The target is a LuxR C-terminal-related transcriptional regulator from Dyadobacter.

Target sequence: MHLTKFPSFHSNAVIDGFSCLKPREWKILVLIVNDFTNSEIMNALNLKRRTILNLRNSIGDKLGLKDEHTLAIFASANRDVILFRYNLYRAKSGNQAIVLP

Starting nanobody, numbered sequentially along its chain: QVKLEESGGGSVQAGGSLRLSCAASGHISSDYIMGWFRQVPGKEREGVARINRLSGIIWYADSVRDRFTISQDNAKNTVYLQMNSLKLEDTAIYYCTLGSGPFRPSPIKPDVWGQGTQVTVSS

A model of the two together, with the target as the first chain:
């Protein structure tokens, strides 16, 4: 049983959306939770701006969010649950930690 | 009051390996950044590696990237520094550190420091 309380965006669609996130999408979401800018995310993941924007759109679509501003607000409001779900995801998938350049 | 207890330092030949450990005790928030600094006598302390204990985001100094690995055991409030392919210039006092605030690439001065452990690399 999780000890972390769900924030205000706790719909079934959001919960299912976390299950649909791919490894790079998770890494981007975690970096957004830590207030990284797009430029910092590009450098951290060695990705081009267009790729970051496409992946942010994909994350937003999977979480039922309309735009980049809405994703940042969602990440800020749901920091604890996002990080809890990310750590479960890493434990199950064996994905590597985010290492900054 | 948080306390940091380092272990694992010592002497090793160049090309060798050492593993440092740092256990944190006391009142610890979930948002701590733990890591390692080092100091060569006569020089300023420099950051070596940092990890955000909750998000798992990691940073390494360029001089140790690909040779050193930071990891953690959150159940024990412990971080580790695996130091491989050690060079003469890695000789220093290594300090475990703990801090809070945003985890950015820019260096941030830690709030808590361990007593330090000597690492000596010889040819």
């Amino acid at each position: 049983m999780h000890l972390t309380k769900f924030p205000s965006f706790h719909s079934n669609a959001v919960i299912d959306g976390f299950s649909c996130l791919k490894p790079r999408e998770w890494k981007i979401l975690v970096l957004i939770v830590n207030d990284f800018t797009n430029s910092e995310i590009m450098n951290a993941l060695n990705l081009k701006r267009r790729t970051i924007l496409n992946l942010r759109n994909s994350i937003g679509d999977k979480l039922g969010l309309k735009d980049e501003h809405t994703l940042a607000i969602f990440a800020s409001a749901n920091r604890d649950v996002i990080l809890f779900r990310y750590n479960l995801y890493r434990a199950k998938s064996g994905n590597q930690a985010i290492v900054l350049p | 009051q948080v306390k940091l207890e380092e272990s694992g330092g010592g002497s090793v030949q160049a090309g060798g390996s050492l593993r440092l450990s740092c256990a944190a005790s006391g009142h610890i928030s979930s948002d701590y950044i733990m890591g390692w600094f080092r100091q060569v006598p006569g020089k300023e302390r420099e950051g070596v590696a940092r990890i955000n204990r909750l998000s798992g985001i990691i940073w390494y100094a360029d001089s140790v990237r690909d040779r050193f690995t930071i990891s953690q055991d959150n159940a024990k409030n412990t971080v580790y520094l695996q130091m491989n392919s050690l060079k003469l210039e890695d000789t220093a006092i290594y300090y475990c550190t703990l801090g809070s605030g945003p985890f950015r690439p820019s260096p941030i001065k830690p709030d808590v420091w361990g007593q330090g452990t000597q690492v000596t690399v010889s040819s």

All structures and changes in binding described here are predictions, not measurements.

## Variant 1: I57L/W59L

The CDR2 mutations I57L/W59L are predicted to impair binding severely. In the starting binder, I57 rests against the target's N34, I98 and L100, and W59 also leans on L100. With leucine at both positions, the nanobody cannot be placed reliably on the target. A differently branched side chain and a missing ring may spoil the fit around L100, though their effects cannot be separated. The starting sequence remains the working design.

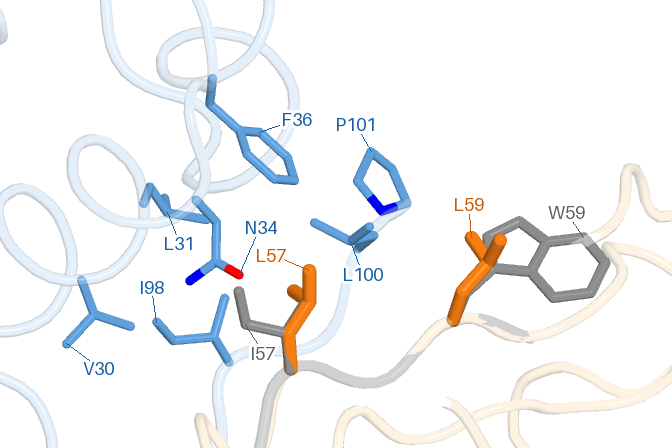
I57L/W59L overlaid on the earlier pose near target N34, I98 and L100, with old side chains gray, new ones orange and target residues blue. Here and below, any dashes link polar atoms that lie close in one sampled model; the text counts only contacts that most of the models share.

## Variant 2: D31N/G56N/I57G

Computed binding drops sharply with D31N/G56N/I57G. Beforehand, the binder's D31 in CDR1 has no stable partner, and G56 only grazes target R90, A97 and I98. Afterwards, no dependable binding mode emerges. Glycine at 57 deletes a side chain that lies against the target, a plausible cause, although the other mutations may contribute.

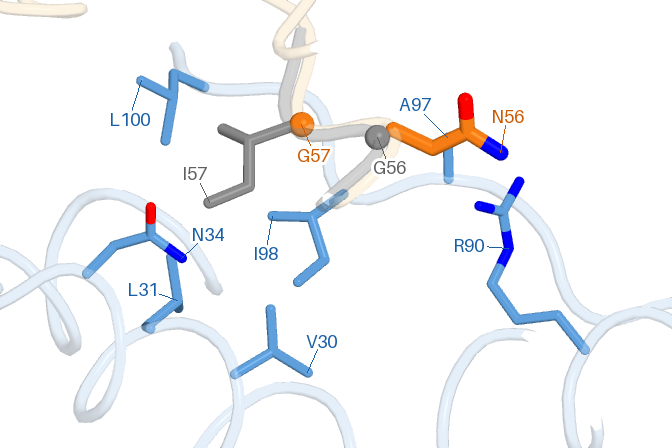
I57G and G56N overlaid on the earlier pose, near target N34, R90, I98 and L100.

## Variant 3: F103L

F103L, in CDR3, makes a much poorer predicted binder. The phenylalanine ring sits against target L100, and with leucine in its place the whole docking arrangement becomes uncertain. Since leucine is also nonpolar, hydrophobicity alone seems insufficient here. This version of the interface may depend on the ring's size or flat shape.

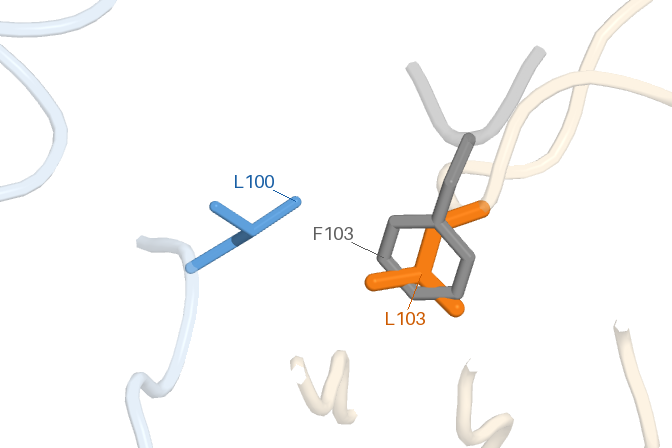
F103L beside target L100.

## Variant 4: L54Y/I58F

The CDR2 pair L54Y/I58F is computed to be unfavorable. Y54 lies against target L83 but lacks the backbone hydrogen bond that L54 makes to target N87. F58 preserves the backbone bonds with target I98 and L100 and touches A97 as well as V99. Elsewhere, binder P105 reaches target F36, while framework residue R65 loses its hydrogen bond to the backbone of target P101. The added packing apparently fails to repay what the larger rings disturb.

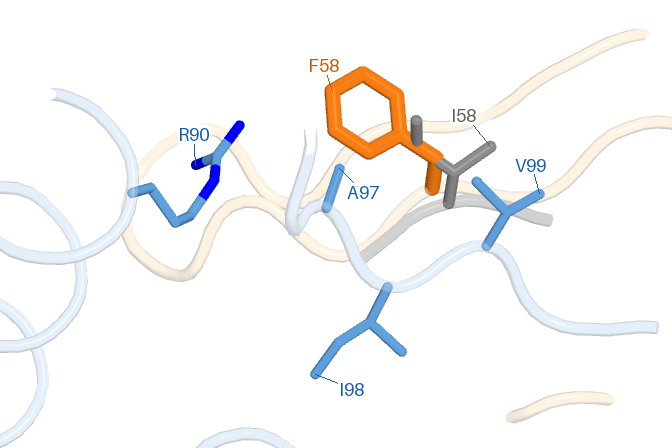
I58F with target R90, A97, I98 and V99.

## Variant 5: D31S

With D31S, computed binding goes down. Neither aspartate nor serine holds a stable target contact here, so direct contacts do not explain the result. Hydrogen bonds do disappear elsewhere, between binder L54 and target N87 and between binder R65 and target P101, suggesting a subtle shift in how the nanobody sits.

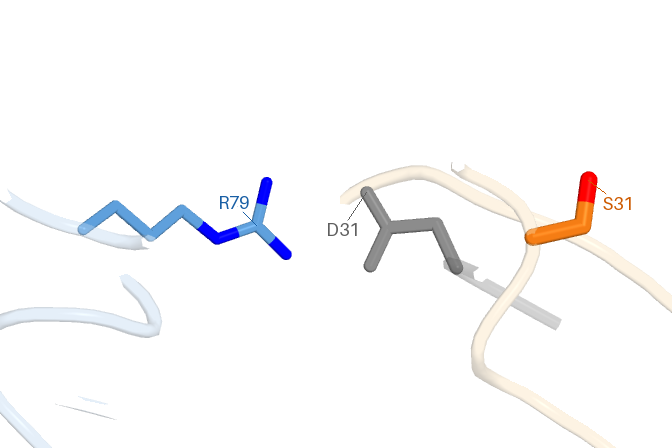
D31S near target R79.

## Variant 6: D31V/I57T

D31V/I57T is predicted to impair binding greatly, and the complex no longer has a trustworthy geometry. Threonine keeps isoleucine's branching but is shorter and polar, which may suit the target's nonpolar I98 and L100 poorly. Position 31 could share the blame, since replacing its aspartate alone is already unfavorable.

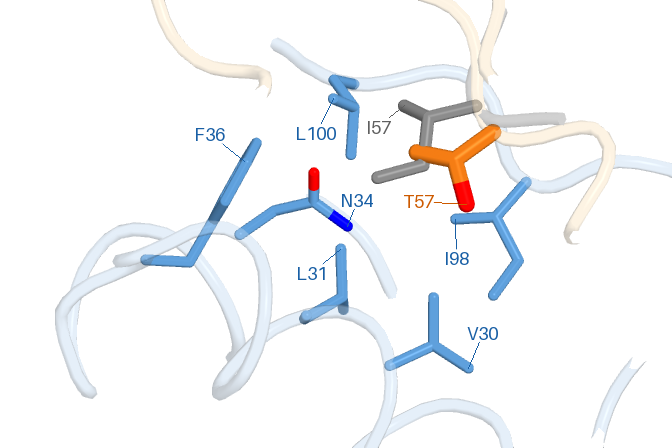
I57T among target residues including N34, I98 and L100.

## Variant 7: I33T

The CDR1 mutation I33T is predicted to improve binding. Neither side chain engages the target consistently, yet the binder's P105 in CDR3 now settles against target F36 and E40. The effect looks indirect: a smaller residue at 33 may let the neighboring loops sit differently. I33T enters the working design, in which D31 also forms a salt bridge with target R79.

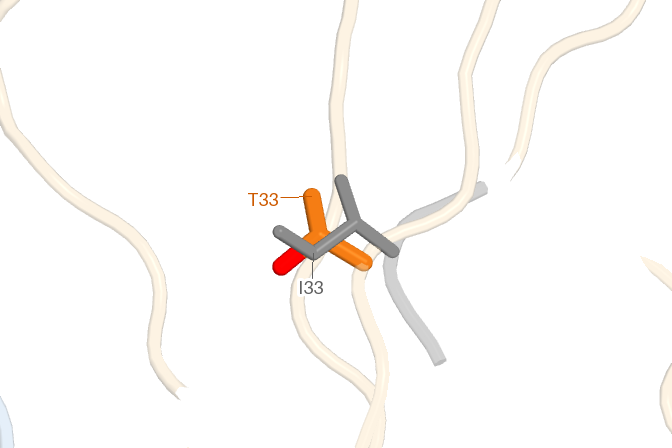
I33T, with no target residue close enough to show.

## Variant 8: D31N/I58L/P105T

Combining D31N/I58L/P105T gives a poorer predicted binder. Neutral N31 gives up the salt bridge and only brushes target R79, while T105 loses proline's contacts with target F36 and E40. L58 retains the backbone pairing with target I98 and L100 and lies against A97 and V99. The losses at 31 and 105 are therefore the likelier explanation.

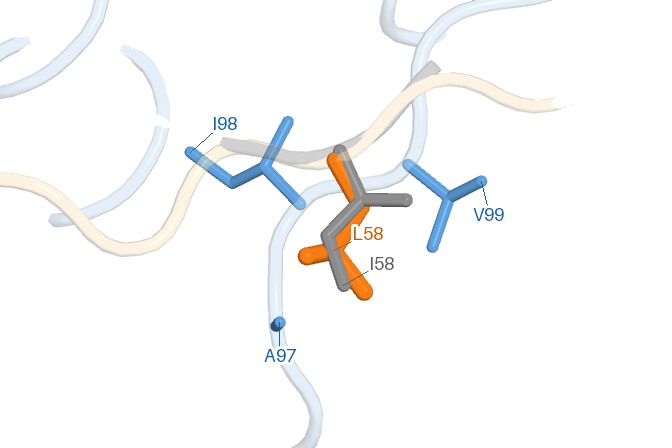
I58L alongside target A97, I98 and V99.

## Variant 9: N52Q/S55H/F103M

N52Q/S55H/F103M is computed to be strongly unfavorable. In the working design, N52 skims target N34, S55 sits loosely by target V30, N34, L83, Y86 and R90, and F103 meets target L100. The variant has no reliable placement from which to read new contacts. Losing the F103 ring is a reasonable suspect given F103L, but the larger polar side chains in CDR2 may also fit badly.

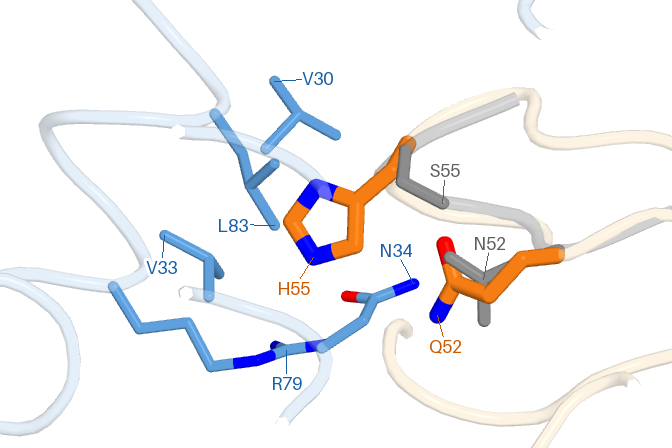
S55H and N52Q overlaid on the earlier pose, near target V30, N34, R79 and L83.

## Variant 10: L54I/F103D

Computed binding falls with L54I/F103D. I54 does what leucine does, touching target L83 and hydrogen bonding through its backbone to N87. D103, however, leaves target L100 and makes only glancing contact with N34 and F36. A short, charged side chain is a poor partner for a leucine, so the lost nonpolar contact probably matters in this setting.

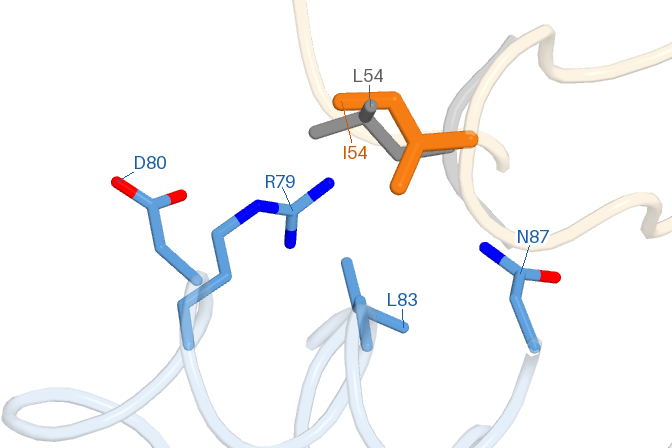
L54I with target R79, D80, L83 and N87.

## Variant 11: I58M/F103Y

I58M/F103Y leaves predicted binding about the same. M58 keeps the backbone bonds and the contact with target V99. Y103 keeps a ring against target L100 and also reaches F36. Nearby, binder P102 meets target R79, and R104 trades its salt bridge with target E40 and its bond to the D35 backbone for a salt bridge with D35. Gains and losses seem to cancel, and neither mutation is kept.

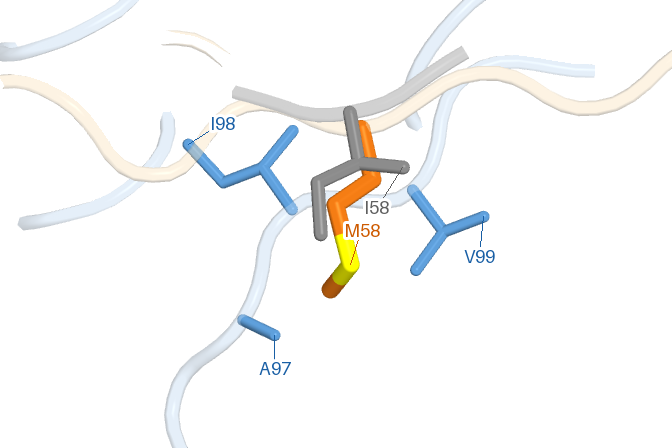
I58M next to target A97, I98 and V99.

## Variant 12: D31T/L54F

D31T/L54F is predicted to impair binding. Threonine cannot replace the salt bridge to target R79. F54 still touches target L83 but, like the earlier tyrosine, lacks the backbone bond to N87, and binder P105 slips off target E40. Both mutated positions lose a polar interaction, so either could account for the decline.

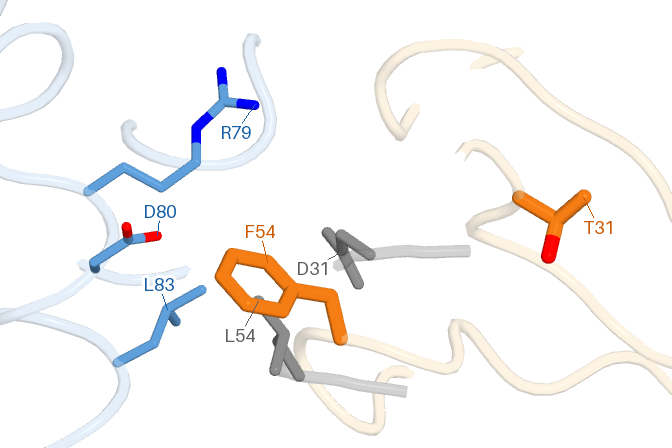
L54F and D31T near target R79, D80 and L83.

## Variant 13: I58F/P102T

The I58F/P102T variant is a far poorer predicted binder. F58 again holds the backbone pairing and adds target A97, while T102, like the proline before it, makes only faint contact with target N34 and R79. Binder G101 gains a backbone hydrogen bond to R79, and I57 loses its contact with N34. These modest changes do not explain so large a drop. One possibility is that proline's rigidity helps shape CDR3.

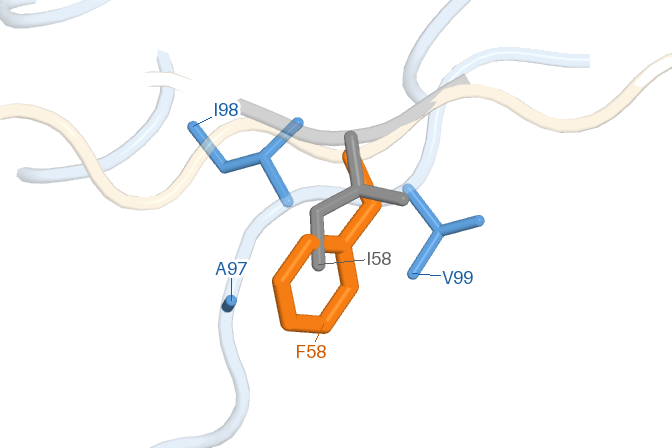
I58F beside target A97, I98 and V99.

## Variant 14: N52H/G56L/S100E

Computed binding goes up with N52H/G56L/S100E. Where glycine offers almost no contact, L56 lies against target R90, N95 and A97 and forms a backbone-to-backbone hydrogen bond with I98, extending the pairing made by binder I58. H52 only brushes target N34 and R79, and position 100 still has no stable partner.

Binder L54 also gains a backbone bond to target R90, and I57 reaches target L31 and F36, although R104 loses its links to target D35 and E40. The contacts point to G56L, but its effect is not isolated. All three mutations join the working design.

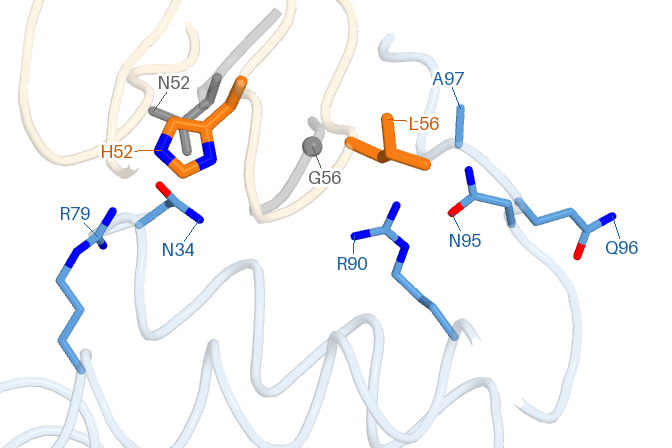
G56L and N52H with target N34, R79, R90, N95 and A97.

## Variant 15: L54I/S55F

L54I/S55F is computed to be favorable. Serine at 55 hardly engages the target's helices, whereas phenylalanine nestles among V30, V33, N34, I82, L83 and Y86. This largely hydrophobic patch is a natural home for an aromatic ring, and covering it probably drives the gain, though I54 may help.

I54 rests against target L83 and N87, keeping the backbone bond to R90 but not the one to N87. Binder R53 and G101 gain backbone bonds to target R90 and R79 respectively, and D31 reaches target L83, while I57 gives up target L31, F36 and I98. Both mutations are carried forward.

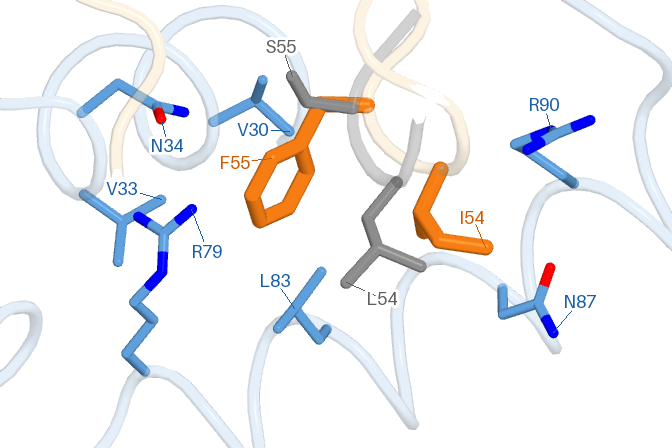
S55F and L54I among target V30, V33, N34, L83, N87 and R90.

## Variant 16: R53Y/F103D

Predicted binding is essentially unchanged by R53Y/F103D. Binder positions 53 and 103 hydrogen bond to target R90 and N34 respectively through their backbones, and both bonds survive the new side chains. D103 again loses the contact with target L100, this time with no net penalty. The expanded CDR2 interface may make the ring less necessary, or Y53 may compensate. The working design stays as it is.

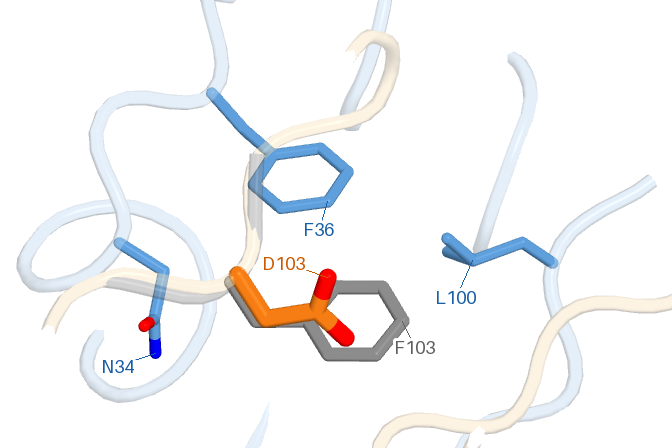
F103D with target N34, F36 and L100.

## Variant 17: F55L/F103S

F55L/F103S sends computed binding steeply down. L55 still touches target V30, N34 and L83 but falls short of V33, I82 and Y86. S103 only skims target N34 and L100, without the backbone bond. Binder I54 also loses target N87 and G101 its bond to target R79, although R104 picks up target F36. Because the previous variant tolerates losing the ring at 103, the smaller residue at 55 is the leading suspect, but serine may add to the damage.

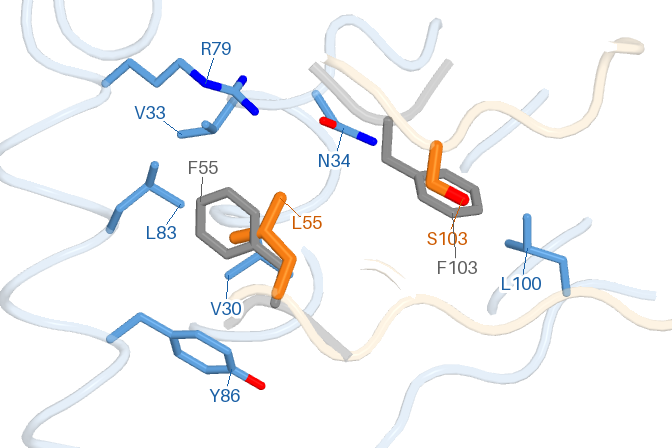
F55L and F103S near target V30, V33, N34, L83, Y86 and L100.

## The final design

The best design carries I33T/N52H/L54I/S55F/G56L/S100E, from variants 7, 14 and 15. It is a far better predicted binder than the starting nanobody, and its interface is modelled with confidence.

Final sequence: QVKLEESGGGSVQAGGSLRLSCAASGHISSDYTMGWFRQVPGKEREGVARIHRIFLIIWYADSVRDRFTISQDNAKNTVYLQMNSLKLEDTAIYYCTLGEGPFRPSPIKPDVWGQGTQVTVSS

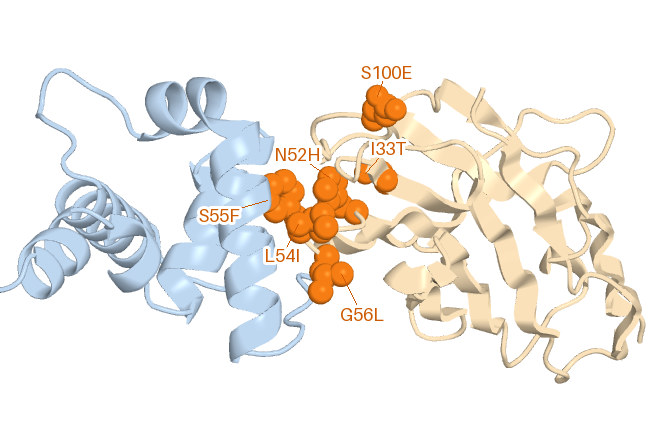
The final complex, with the target pale blue, the binder pale orange and side chains that differ from the start as orange spheres.

## What this target wants from a binder

The predictions favor a hydrophobic CDR2 that spans the target's helices and its C-terminal loop. Phenylalanine at binder position 55 covers the helical patch around target V30, V33, I82, L83 and Y86. L56 and I58 pair their backbones with the loop at target I98 and L100, while I57 bridges helix and loop. Framework residues Y60 and R65 hold the target's tail from V99 to P101.

Around this core, the favored binder has aspartate at 31 facing target R79, threonine at 33, and a branched aliphatic side chain at 54 against target L83. It keeps the CDR3 prolines at 102 and 105. An aromatic ring at 103 suits target L100, though it may matter less once CDR2 is filled out.

The predictions argue against replacing binder D31 or I57, shrinking F55, or putting aromatic rings at 54 or 58, although most of these warnings come from combined mutations. Added nonpolar bulk appears most useful where a small residue leaves target surface uncovered, as at 55 and 56.